Student: The target is a YebG family protein from Gammaproteobacteria: MIEIEYIVKDSKGVERLRTTEKKEADAYDRILDNAERLAELLRSDQVLPTLPETDLEELTIYLARNARDIERILKGKPVERETSGSTGESDKVTPIKTTG

The starting minibinder is: NPNMTLEVAVERAPAGGPGADGAYPYEATITLVASAEDADAFARWFIRFLEEYQVNRYQIEIRRRVIRYRIPFRSEEEARRFVRRFLRRYRAQ

Tutor: All structures and binding changes here are computed predictions, not laboratory measurements.

Student: Which way does affinity move with Y58→L in the binder?

Tutor: Upward, by prediction, making this the best design so far. On binder strand 3, leucine keeps tyrosine's backbone hydrogen bonds to target E3 and E5 and its contact with I4. Binder L50 and E51 now reach target I2, and binder I60 reaches target I4, so the smaller side chain may let its neighbors settle closer.

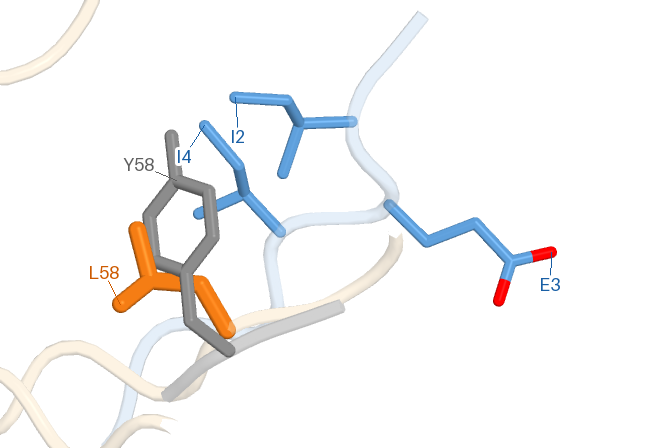
Y58→L beside target I2, E3 and I4, with the old side chain gray, the new one orange and target residues blue. The close-ups each come from a single predicted structure, whose polar contacts are dashed; the description keeps to bonds found in a majority of the models.

Student: What would you expect I60→V to do to binding?

Tutor: Probably nothing, so isoleucine stays. Valine, also hydrophobic and suited to a strand, preserves the packing against target I4 and Y6 and the backbone pairing with E5 and I7.

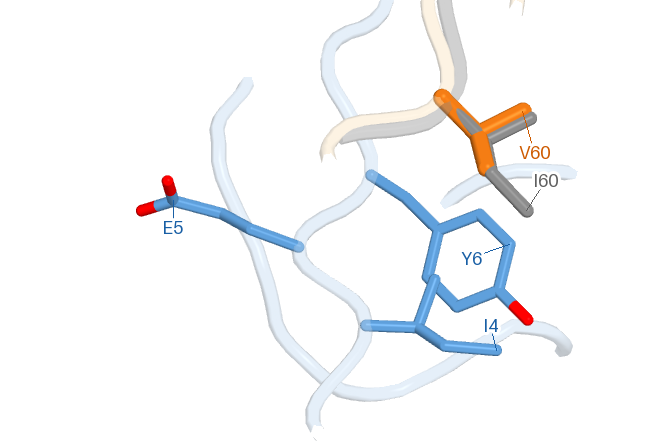
I60→V beside target I4, E5 and Y6.

Student: Does L50→E improve binding?

Tutor: No, it is a predicted regression and is dropped. This helix 1 position still touches target I2, but a carboxylate is presumably a poorer partner than leucine for that nonpolar side chain.

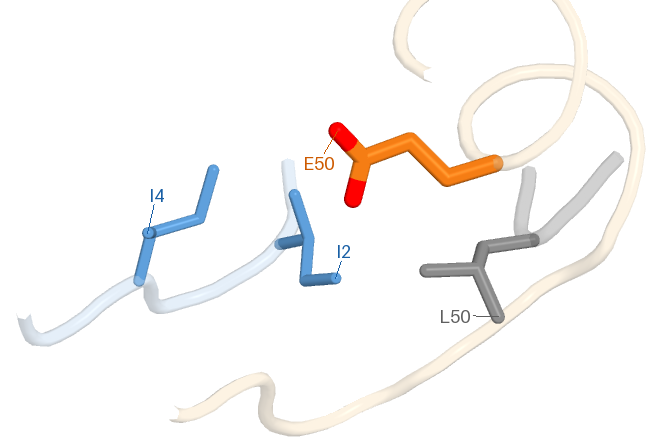
L50→E beside target I2 and I4.

Student: Is L50→F/Q59→Y/I60→S/I62→M expected to enhance or reduce affinity?

Tutor: To reduce it greatly, and no reliable bound structure emerges. The original residues contact target I2, I4, E5, Y6, I7 and D29. Serine may remove important hydrophobic packing, but four simultaneous replacements leave the cause open.

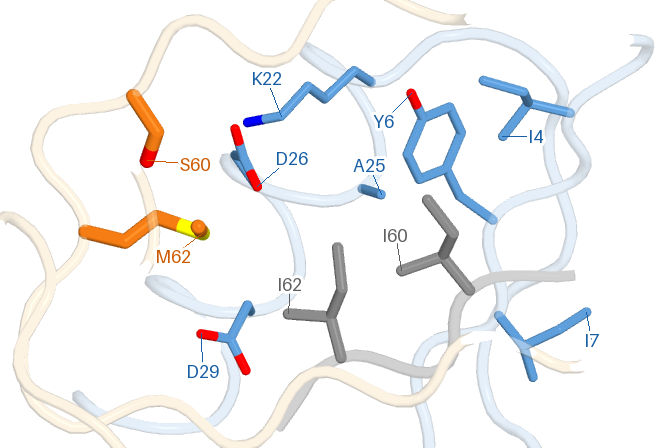
I62→M and I60→S laid onto the earlier design's pose, near target I4, Y6, I7 and D29.

Student: Were the binder to carry R63→N, how would it fare?

Tutor: Likely on par with the best design so far, which stands. At the end of strand 3, arginine touches target D10 and L32 and forms salt bridges with D29 and E36. Asparagine instead hydrogen-bonds to the D10 backbone, apparently an even trade.

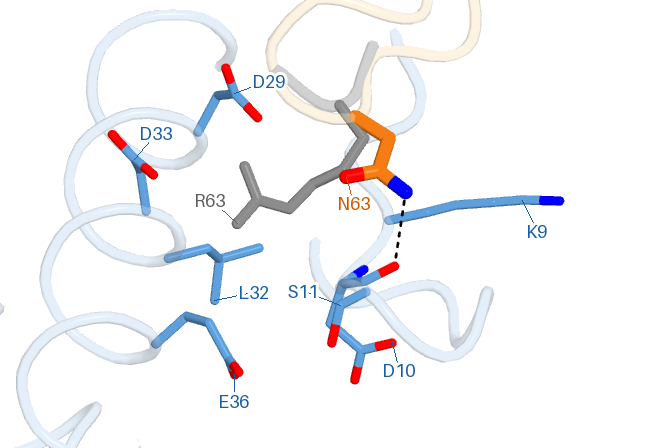
R63→N near target D10, D29, L32 and E36.

Student: Does R64→N leave the target bound more firmly?

Tutor: No, about as firmly in the prediction, so arginine stays. This loop position loses its salt bridges to target D33 and E36 but keeps its backbone hydrogen bond to D29. Those charge pairs seem to add little.

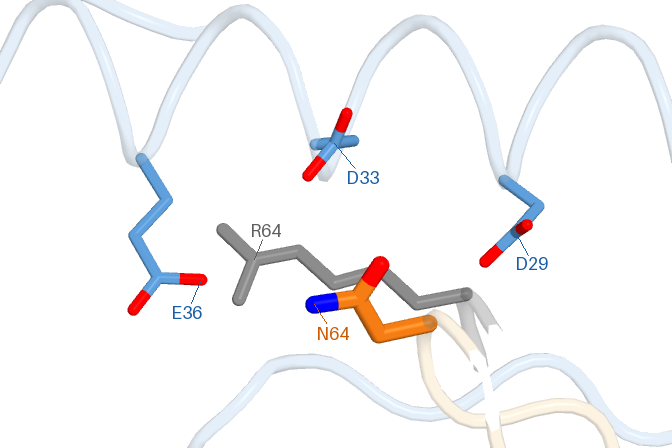
R64→N near target D29, D33 and E36.

Student: Where does affinity go with G16→A/Q59→N/E61→S/I62→L?

Tutor: Sharply downward, as modelled. Binder loop position 16 loses its hydrogen bond to target R18, position 59 its hydrogen bond to target E5, and position 61 its salt bridge to target K9. Binder L62 still pairs through its backbone, but leans on target Y6 and V8 instead of D29. Any of these could contribute.

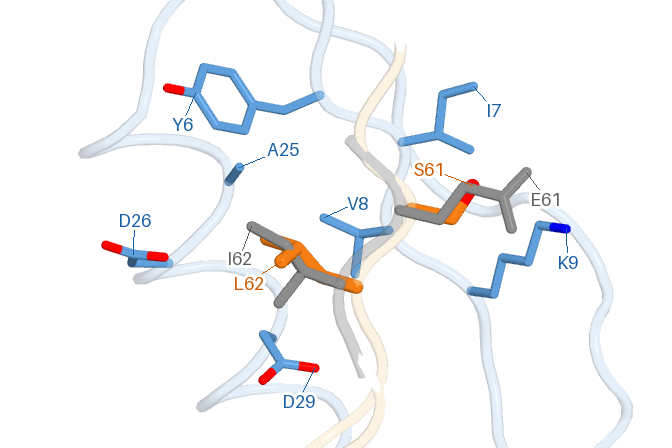
I62→L and E61→S near target Y6, V8, K9 and D29.

Student: What should V55→G/L58→F/Q59→G/R63→K do to binding strength?

Tutor: Probably weaken it severely, leaving the binder's placement uncertain. Beforehand, binder L58 and Q59 engage target E3, I4 and E5. Two flexible glycines might loosen strand 3 and the preceding loop, and phenylalanine might crowd the packing, but their effects cannot be separated.

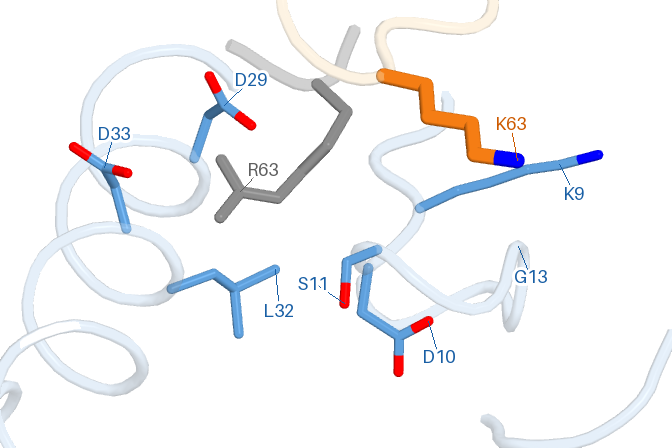
R63→K near target D10, D29 and L32.

Student: Is L58→E an improvement?

Tutor: No, a large predicted regression, with no dependable complex. Leucine lies against target I4, within backbone pairing to E3 and E5. Glutamate would bring a negative charge to a hydrophobic contact on an acidic stretch, which plausibly suits it less than either leucine or tyrosine.

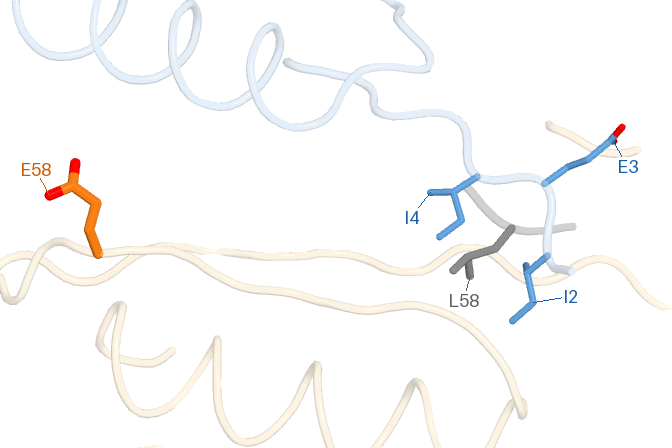
L58→E laid onto the earlier design's pose, beside target I2, E3 and I4.

Student: Should I60→E enhance affinity or reduce it?

Tutor: It is expected to reduce it drastically, and the binder cannot be placed with confidence. Isoleucine covers target I4 and Y6, where burying a charge is probably costly.

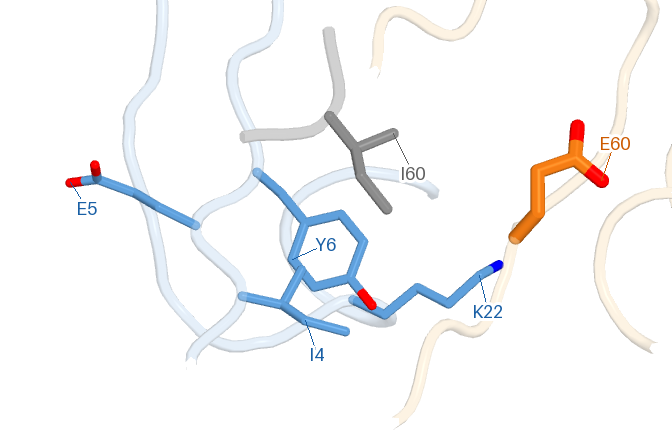
I60→E laid onto the earlier design's pose, near target I4, E5, Y6 and K22.

Student: How would R63→Q fare against the best design so far?

Tutor: Likely better, and it is carried forward alongside Y58→L. Glutamine gives up arginine's salt bridges, rests against target K9 and hydrogen-bonds to the backbones of D10 and S11. Asparagine bonds only to D10, so the extra methylene may give the amide a better reach into this target loop.

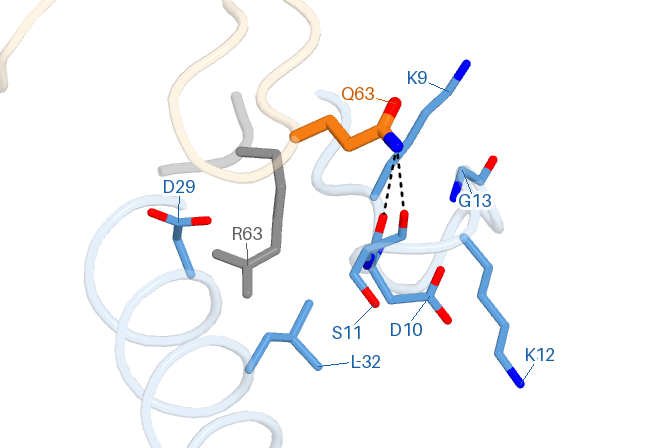
R63→Q near target K9, D10, S11 and D29.

Student: I'm curious whether Q59→K/I60→V/I62→S/Q63→R holds the target more firmly.

Tutor: No, less firmly, by prediction. Binder K59 forms a salt bridge with target E5 but sits near the target's positive R18. Position 60 loses its contact with target I4, and position 62 its packing against target D29. Binder R63 swaps the loop hydrogen bonds for salt bridges; reversing that favorable replacement probably explains part of the decline.

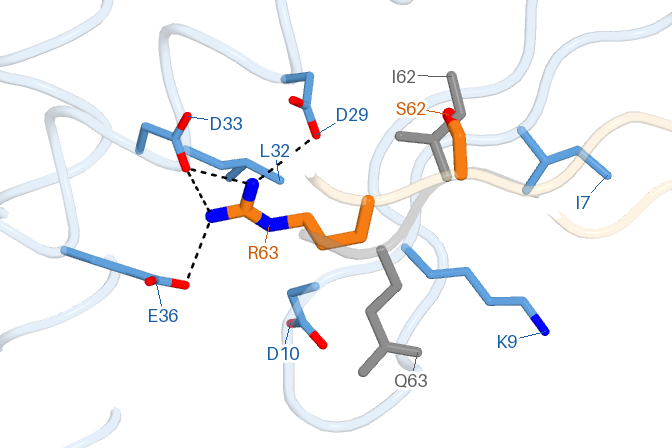
Q63→R and I62→S near target K9, D29, D33 and E36.

Student: In which direction does I62→P move affinity?

Tutor: Steeply downward, as computed. Isoleucine makes backbone hydrogen bonds with target I7 and K9 and packs against D29, whereas proline only grazes I7, V8 and D29. Lacking a backbone NH, proline probably breaks the strand pairing.

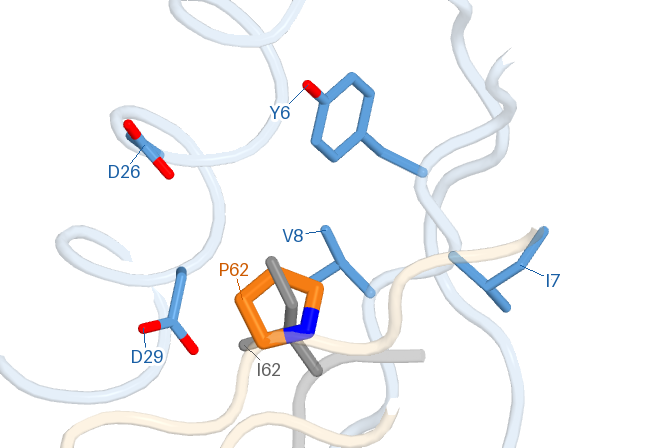
I62→P near target I7, V8 and D29.

Student: What do you expect from E51→D/Q59→M/E61→P/I62→T?

Tutor: Probably much weaker binding, without a trustworthy bound arrangement. Binder E51 ordinarily touches target I2, while the three strand residues engage target E5, I7, K9 and D29. Another proline in strand 3 is a reasonable suspect, though this design does not isolate it.

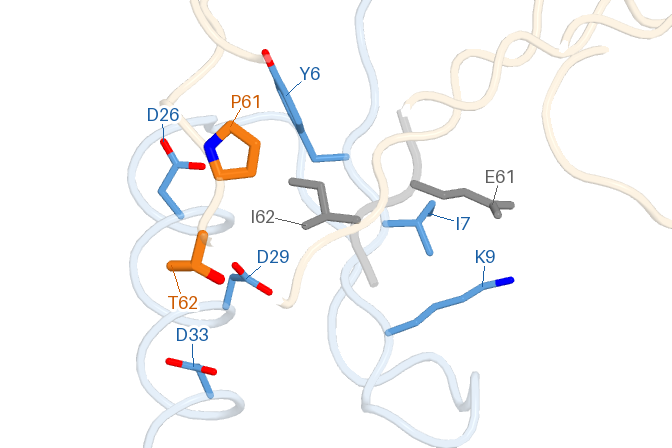
I62→T and E61→P laid onto the earlier design's pose, near target I7, K9 and D29.

Student: Does R64→E represent an improvement?

Tutor: No, predicted binding is neither better nor worse, so arginine remains. With binder Q63 in place, either residue simply rests against target S11. Tolerance of a charge reversal suggests that charge matters little here.

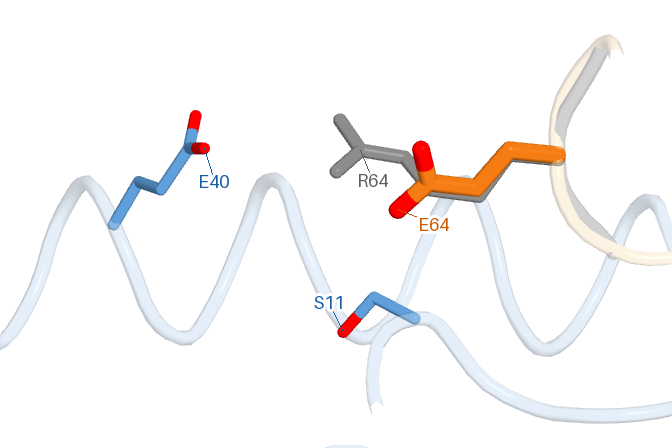
R64→E near target S11 and E40.

Student: Would P18→A/A20→G/N56→Q/I67→R be affinity-enhancing or affinity-reducing?

Tutor: It is expected to be enhancing, and all four are kept. Binder loop positions 18 and 20 make no lasting target contact before or after, Q56 retains the backbone bond to target E3, and binder R67, on strand 4, just brushes target D29. Elsewhere, binder D40 gains a salt bridge to target K22, and binder I47 meets target I4. The replaced residues' own contacts do not explain the gain.

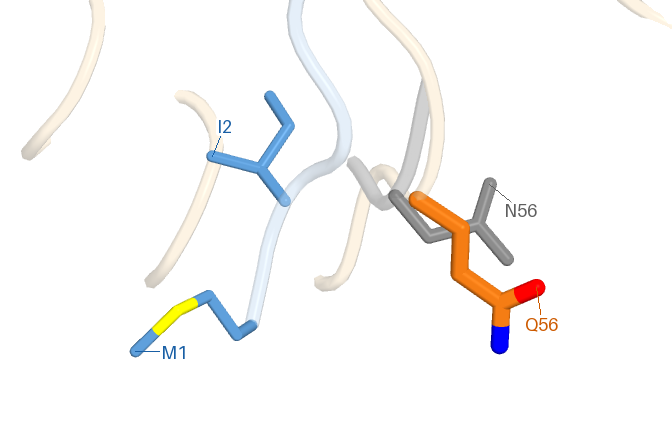
N56→Q beside target M1 and I2.

Student: Were the binder to carry I60→H, how would it compare?

Tutor: Likely worse than the best design so far. Histidine keeps the backbone pairing and the contact with target Y6, but target I4 loses touch with both this position and binder I47. The polar ring seems to fit less well than isoleucine or valine.

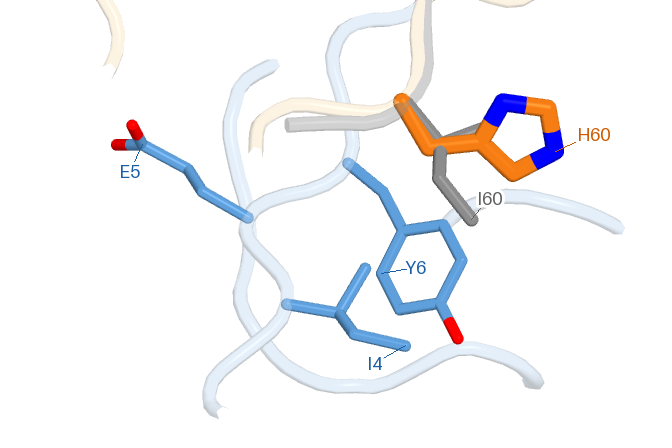
I60→H beside target I4, E5 and Y6.

Student: Which design is best overall?

Tutor: The one carrying P18→A/A20→G/N56→Q/Y58→L/R63→Q/I67→R, predicted to bind far better than the start, with a confidently modelled interface: NPNMTLEVAVERAPAGGAGGDGAYPYEATITLVASAEDADAFARWFIRFLEEYQVQRLQIEIQRRVRRYRIPFRSEEEARRFVRRFLRRYRAQ

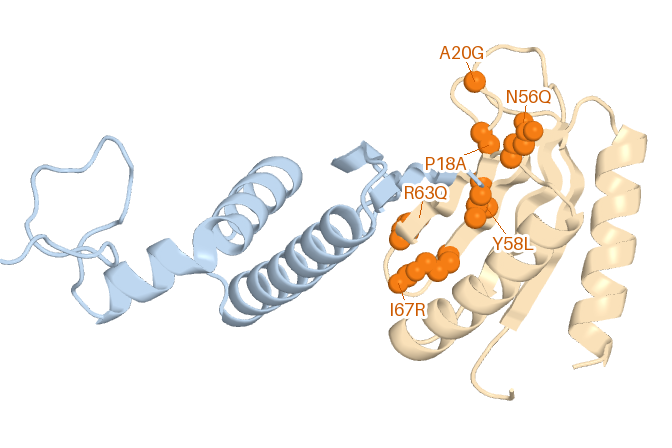
The final complex, with the target pale blue, the binder pale orange and side chains that differ from the start as orange spheres.

Student: What does this target want from a binder?

Tutor: The predictions favor an unbroken strand, with binder positions 58, 60 and 62 pairing along the target backbone from E3 to K9. They favor aliphatic side chains over target I2, I4 and Y6: leucine at binder positions 50 and 58, and isoleucine or valine at 60. Glutamine does best of the residues compared at 63, reaching the target's loop backbone, while 64 tolerates positive, neutral or negative side chains.

Binder Q59, E61 and I62 also look worth keeping for their contacts with target E5, K9 and D29, though that evidence comes mostly from combined replacements. The predictions disfavor glutamate at binder positions 50, 58 and 60, histidine at 60 and proline in the pairing strand, and they offer little reward for salt bridges to the target's acidic helix.